The surface this nanobody covers is a helical stretch and its neighbouring loops and strands, where hydrophobic side chains lie among charged ones. It belongs to a bacterial Nudix hydrolase domain-containing protein. All structures and binding effects described here are computed, not measured in a laboratory.

Target sequence: MDCSFNTAEGRFNFRVGAIILHNDMLLMVRNSRDPYYYSVGGRVKMNESIEAAVIREVFEETRIVYEIDRLAFIHENFFTLHTNGQRYHELSFFFYMKPSNRTNFVGGSFTQDGIEESLEWLPLSDLVNLKVYPQFFASELLKPVAEIKHFVTFE

Starting nanobody: QVQLQESGGGLVQPGGSLRLSCAASGFIPNEVFASWVRQAPGEGREWVSSIISVDGSTYYADSVKGRFTIARDNVKNTLYLLMDSLKSDDTAVYYCARFSIKNRRIHYSWGQGTQVTVSS

In silico complex, binder last:
């Protein structure tokens, strides 16, 4: 059961995301319907730590066990989904993962709506020219950062 | 300190069935998932199946999907692999592994393995 829920004032989503790098390329997810990329990750389950969640989500999507390097970003995002007008209060934790010697992935995954997803390696320098979520990846992943950064966005 | 012991291997004819067990010596705190991995003679280790600790979701390698079933008994601290429709290509030593997180690091335990031999 996800630790995410509906209220009269909107939906709360509790999520994790993984920053997986190989040769200055970032692993991102794209579904077959939409022209944008989003982080490897998903919703935290009830009674699951964010560290366990990110390891689980990465394993579910790649079949590779990646170890955590560090927590990098905490993101509060307040948005309205255009397709149905649903207001969202989203809390996300993003982790750098330690490199793996395996970069080949087999198969894909599906969204909650049954739409096929695929994994793609994107050069970090290209992110500014692509629709990526979270948007701050395009600038922040090029910076040498030693501390956790907190972002609040309204969309 | 948790120790893992596999059992249930043996010699079986093609098309036969086996149930592998992996007993843990105690509770595994903060477990993330558990896996079965196999190694055929002269080859590297091959991932077979995993079960997610928090919700029981299961995942299988394409080579065993539909034939093998991973299961868990939390009361007995035991992981199972139910193997049906066995083929000669399934001959290997089967290891269980249990993965937990502590202090932001993955800690894992491996058993010593149990031999499965599929031969006509």
């Amino acid at each position: 059961m996800d630790c995410s829920f509906n209220t009269a004032e909107g939906r709360f989503n509790f999520r994790v995301g993984a920053i997986i790098l190989h040769n200055d390329m970032l692993l991102m997810v794209r579904n077959s319907r939409d022209p944008y990329y989003y982080s490897v990750g998903g919703r935290v389950k009830m009674n699951e730590s964010i560290e366990a969640a990110v390891i689980r989500e990465v394993f579910e999507e790649t079949r590779i066990v990646y170890e955590i390097d560090r927590l990098a970003f905490i993101h509060e995002n307040f948005f309205t989904l255009h397709t149905n007008g649903q207001r969202y209060h989203e809390l996300s934790f993003f982790f750098y993962m330690k490199p793996s010697n395996r970069t080949n992935f087999v198969g894909g995954s599906f969204t909650q709506d049954g739409i096929e997803e695929s994994l793609e390696w994107l050069p970090l320098s290209d992110l500014v020219n692509l629709k990526v979520y979270p948007q701050f990846f395009a600038s922040e992943l090029l910076k040498p950062v030693a501390e956790i950064k907190h972002f609040v966005t309204f969309e | 300190q948790v120790q893992l012991q596999e059992s249930g291997g043996g010699l079986v004819q093609p098309g036969g069935s086996l149930r592998l067990s992996c007993a843990a010596s105690g509770f595994i705190p903060n477990e993330v998932f558990a896996s079965w991995v196999r190694q055929a003679p002269g080859e590297g280790r091959e991932w077979v199946s995993s079960i997610i600790s928090v919700d029981g979701s299961t995942y299988y390698a394409d080579s065993v999907k539909g034939r093998f079933t991973i299961a868990r008994d939390n009361v007995k601290n035991t992981l199972y692999l139910l193997m049906d429709s066995l083929k000669s290509d399934d001959t290997a030593v089967y290891y269980c592994a249990r993965f937990s997180i502590k202090n932001r690091r993955i800690h894992y335990s491996w058993g010593q393995g149990t031999q499965v031999t599929v031969s006509s």

Initially, the binder's Phe33, Trp47 and Ser50 gather around target Phe59, while its Ile101 and Ile106 meet target Ile55. Binder Asp55 and Arg104 form salt bridges with target Lys45 and Glu51, respectively. Each candidate is compared with its parent, the best design so far.

Owing to a change of arginine 104 to tyrosine in CDR3, the complex is predicted to strengthen greatly. The salt bridge to target Glu51 gives way to a backbone hydrogen bond, and the ring also reaches target Ile68 and Phe95. Covering this hydrophobic patch probably outweighs the lost charge pair. Binder Val32 gains contact with target Ala52 and Ile55. This candidate becomes the parent.

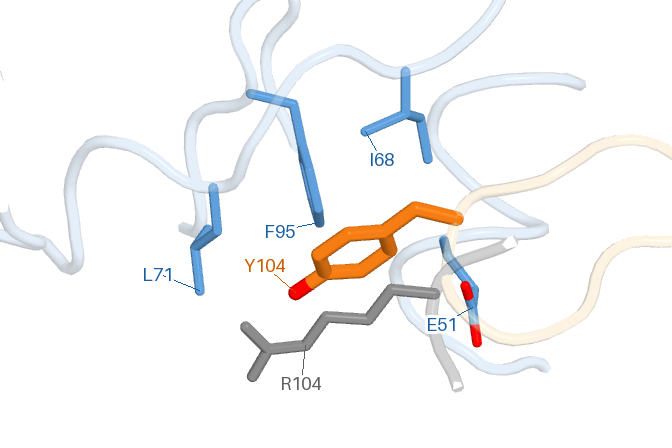
Arginine 104 (old, gray) to tyrosine (new, orange), with target Glu51, Ile68, Leu71 and Phe95 in blue. Dashes in these pictures mark polar contacts in a single prediction; a bond that most other predictions lack is treated as absent in the text.

In predicted binding, the candidate changing serine 50 to glycine in CDR2 and phenylalanine 99 to leucine in CDR3 is improved. Leu99 reaches target Val65, whereas phenylalanine had no steady partner. That may compensate for losses, as Gly50 leaves target Phe59, binder Trp47 disengages, and binder Tyr59 loses its hydrogen bond to target Glu60. Neither change is isolated, and both carry forward.

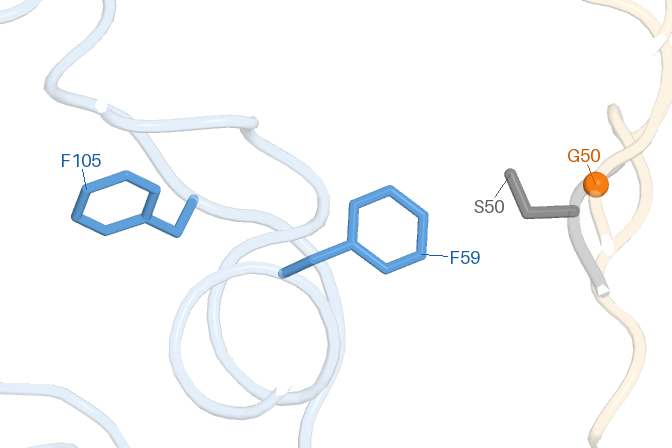
Serine 50 to glycine, beside target Phe59.

With asparagine 30 to histidine in CDR1 and valine 54 to proline in CDR2, predicted binding falls sharply. In the parent, Asn30 hydrogen-bonds to target Ser49, and Val54 rests against target Lys45 and Glu48. Proline might distort the loop, but the candidate cannot be placed reliably, so the cause stays open.

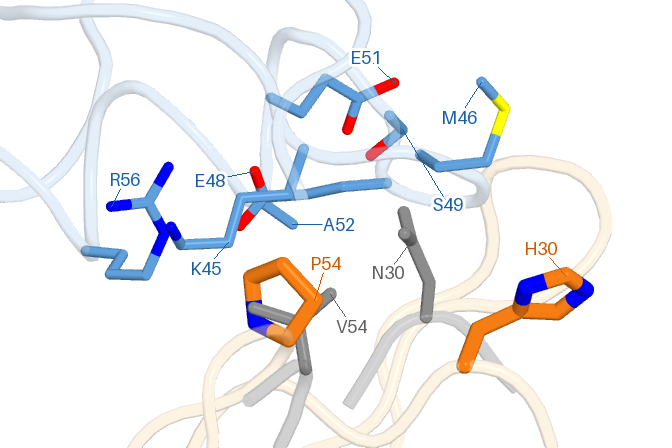
Asparagine 30 to histidine and valine 54 to proline, overlaid on the parent's pose near target Lys45, Glu48 and Ser49.

Isoleucine 106 to arginine in CDR3: modelled binding deteriorates relative to the parent. Arginine gains a salt bridge to target Glu67 and a hydrogen bond to the target backbone at Val65, but abandons target Ile55, while binder Ile101 loses target Ala52. The polar gains apparently fail to repay the lost hydrophobic packing.

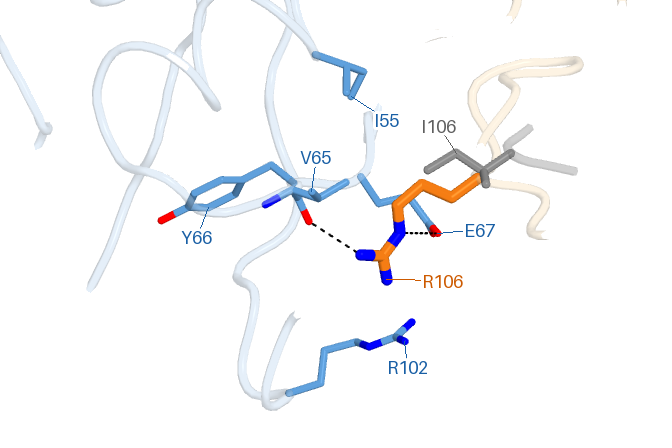
Isoleucine 106 to arginine, with target Ile55, Val65 and Glu67.

The next candidate changes aspartate 55 to threonine in CDR2 and tyrosine 104 to leucine, and its predicted binding is weaker than the parent's. Thr55 only grazes target Lys45, losing the salt bridge. Leu104 retains target Glu51 and Ile68 but falls short of Arg70 and Phe95, which the ring reached. Either loss could matter.

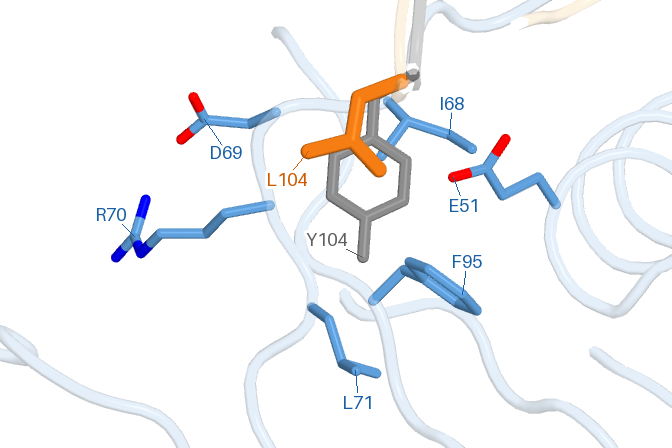
Tyrosine 104 to leucine, with target Glu51, Ile68, Arg70 and Phe95.

Owing to two CDR2 changes, aspartate 55 to serine and tyrosine 59 to phenylalanine, the complex is expected to weaken greatly. The parent's aspartate pairs with target Lys45, and its tyrosine lies against target Phe59 and Arg63. No trustworthy arrangement emerges for the candidate, so contacts cannot apportion the blame.

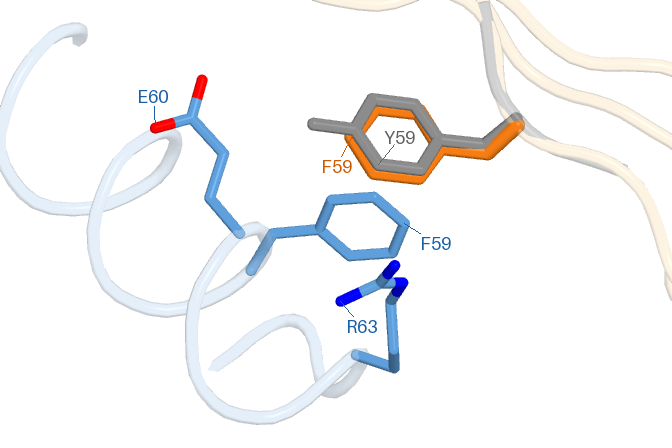
Tyrosine 59 to phenylalanine, superimposed on the parent's pose beside target Phe59, Glu60 and Arg63.

In computed binding, the candidate changing aspartate 55 to valine and isoleucine 106 to tryptophan is impaired. Val55 touches target Lys45 and Arg56 without a charge pair. Trp106 spreads over target Val65, Tyr66 and Glu67 but, like arginine, leaves target Ile55. Binder Tyr104 also loses target Arg70, so several losses may contribute.

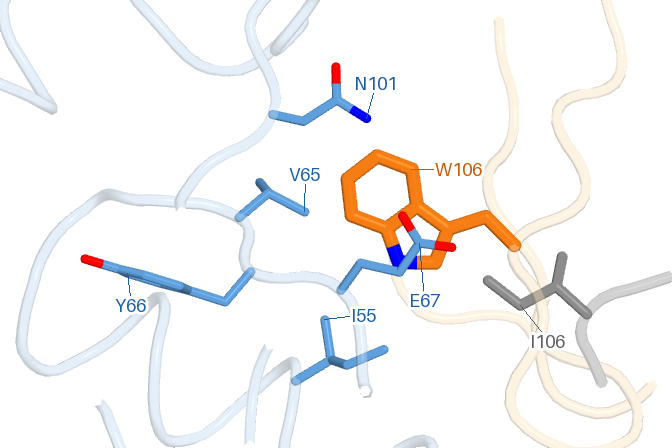
Isoleucine 106 to tryptophan, with target Ile55, Val65, Tyr66 and Glu67.

With isoleucine 52 to glutamine in CDR2 and lysine 102 to histidine in CDR3, predicted binding drops steeply. Gln52 keeps contact with target Arg56 and adds a hydrogen bond to target Glu60, while binder position 102 hardly meets the target either way. Binder Tyr104 loses target Arg70, but the contacts do not readily explain so large a drop.

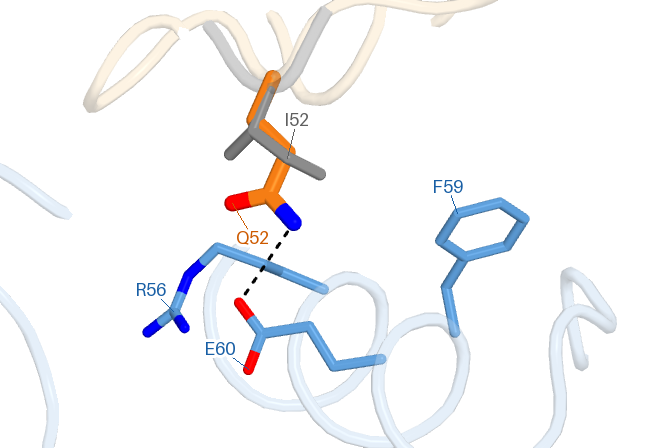
Isoleucine 52 to glutamine, with target Arg56, Phe59 and Glu60.

Aspartate 55 to alanine: modelled binding deteriorates severely against the parent. Alanine removes a like charge near target Glu60, but also gives up the salt bridge and nearly all contact with target Lys45. Since this change comes alone, it suggests that engaging that lysine matters.

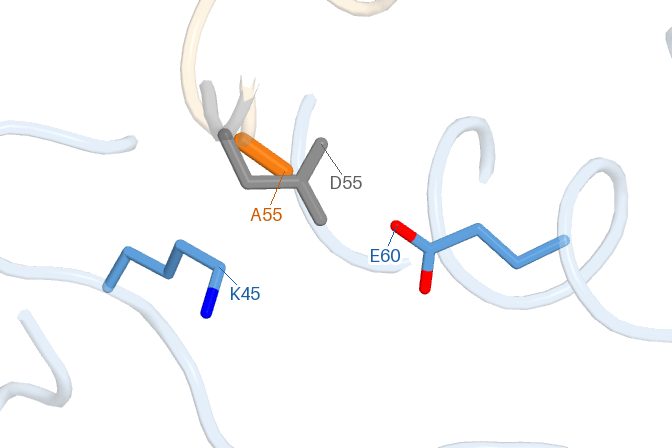
Aspartate 55 to alanine near target Lys45 and Glu60, with the parent laid onto the new pose.

This candidate changes glycine 50 to isoleucine and, in CDR3, isoleucine 101 to valine, and its predicted binding is stronger than the parent's. Ile50 meets target Phe59, which glycine missed. The shorter Val101 releases target Ile68 but keeps Glu51, Ala52 and Ile55, and binder Tyr59 gains packing against target Glu60. The pair may fit the helix better, and both changes enter the new parent.

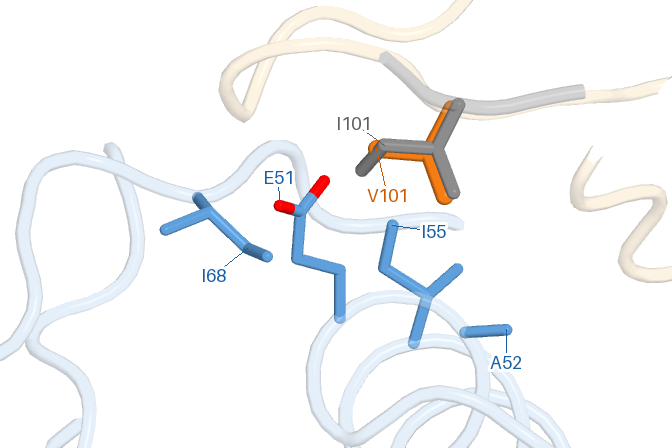
Isoleucine 101 to valine, with target Glu51, Ala52, Ile55 and Ile68.

After changes of isoleucine 50 to serine and, in CDR3, arginine 105 to lysine, the complex is predicted to hold about as before. Serine still touches target Phe59, joined again by binder Trp47, and lysine preserves the like charge near target Lys98. Isoleucine thus seems dispensable here, though the parent is kept.

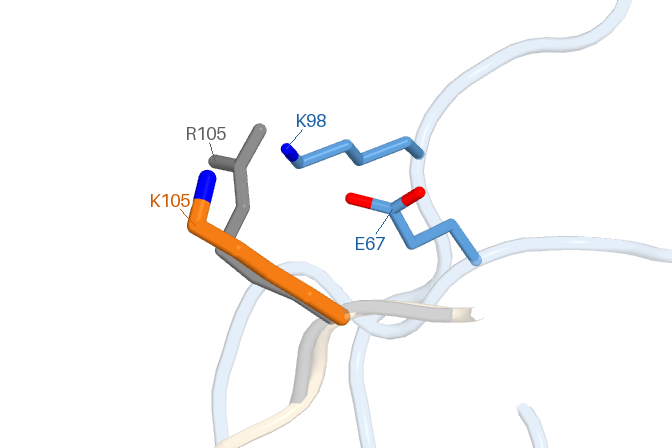
Arginine 105 to lysine, with target Glu67 and Lys98.

In expected binding, the candidate changing valine 32 to tryptophan in CDR1 and tyrosine 59 to leucine is badly impaired. The parent's Val32 nestles against target Ala52, Ile55 and Arg56, and its Tyr59 hydrogen-bonds to target Glu60. Tryptophan may be too bulky, but without a dependable model of the complex this is conjecture.

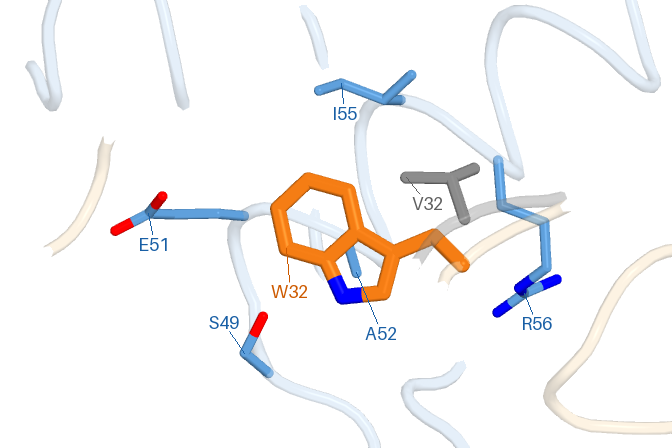
Valine 32 to tryptophan, overlaid on the parent's pose by target Ala52, Ile55 and Arg56.

With valine 32 to threonine and tyrosine 59 to phenylalanine in place, predicted binding falls far. Threonine brings a hydroxyl to valine's largely nonpolar contact, while phenylalanine cannot make a side-chain hydrogen bond to target Glu60. Either might hurt, but the candidate's placement is again too uncertain to tell.

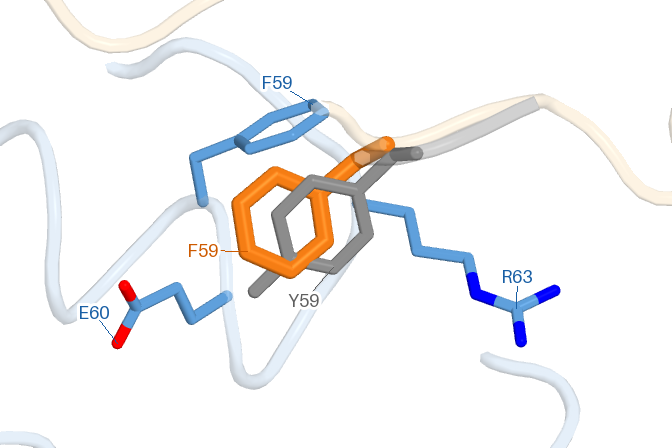
Tyrosine 59 to phenylalanine, with target Phe59, Glu60 and Arg63.

Aspartate 55 to threonine: computed binding holds roughly steady, and the parent stays. Threonine trades the salt bridge for packing against target Lys45 and removes the like charge near target Glu60. In this parent, contact with the lysine apparently suffices, whereas threonine and alanine scarcely reached it in the earlier one.

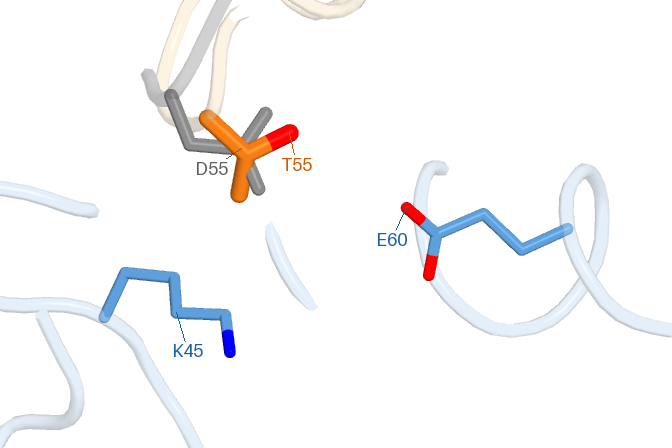
Aspartate 55 to threonine, with target Lys45 and Glu60.

Here the changes are tyrosine 59 to phenylalanine and tyrosine 104 to phenylalanine, and predicted binding is on par with the parent, which is retained. Both rings keep their packing partners. The hydrogen bond to target Glu60 disappears, while the backbone bond to target Glu51 survives. Neither hydroxyl looks essential, which casts suspicion on binder Ser55 and Thr32 in the earlier pairings, without proving them responsible.

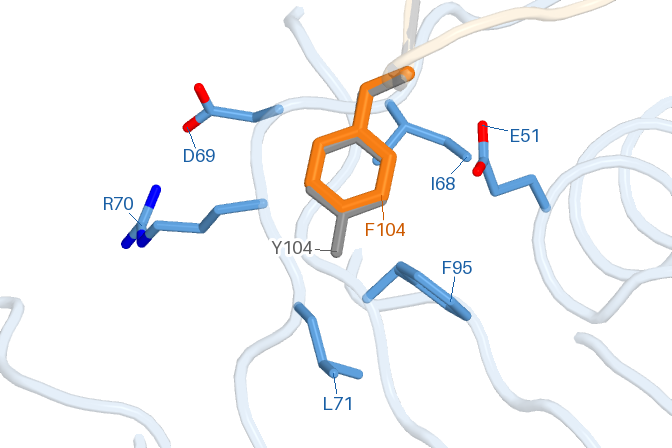
Tyrosine 104 to phenylalanine, with target Glu51, Ile68, Arg70 and Phe95.

The best design overall carries serine 50 to isoleucine, phenylalanine 99 to leucine, isoleucine 101 to valine and arginine 104 to tyrosine. It is predicted to bind far better than the start, with a confidently modelled interface.

Its sequence: QVQLQESGGGLVQPGGSLRLSCAASGFIPNEVFASWVRQAPGEGREWVSIIISVDGSTYYADSVKGRFTIARDNVKNTLYLLMDSLKSDDTAVYYCARLSVKNYRIHYSWGQGTQVTVSS

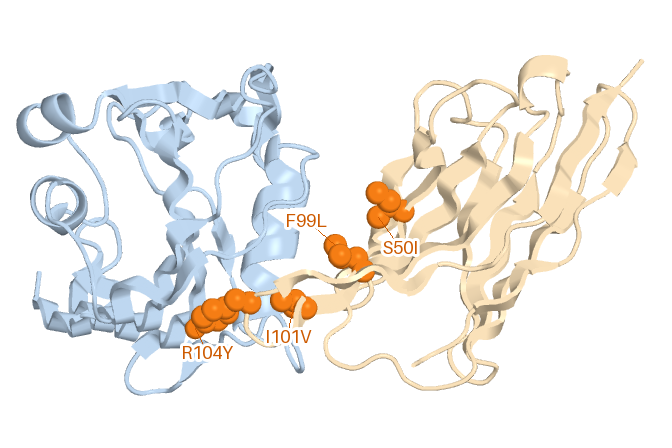
The final complex, target pale blue and binder pale orange, with side chains that differ from the start as orange spheres.

Against this target, the predictions favor an aromatic ring at binder position 104, reaching target Ile68, Arg70 and Phe95. They favor moderately sized hydrophobic side chains at binder positions 32, 99, 101 and 106, around target Ala52, Ile55, Val65 and Glu67. Binder Phe33 and an aromatic residue at 59 cover target Phe59, while binder position 50 accepts isoleucine or serine. Binder position 55 does best engaging target Lys45, as aspartate or, in the best design's setting, threonine.

The predictions disfavor alanine at binder position 55 and arginine at 106. Paired changes also counsel caution about replacing binder Asn30, Val32, Ile52 or Val54, or putting tryptophan at 106. Preserving close packing appears a safer guide here than adding hydrogen bonds or salt bridges.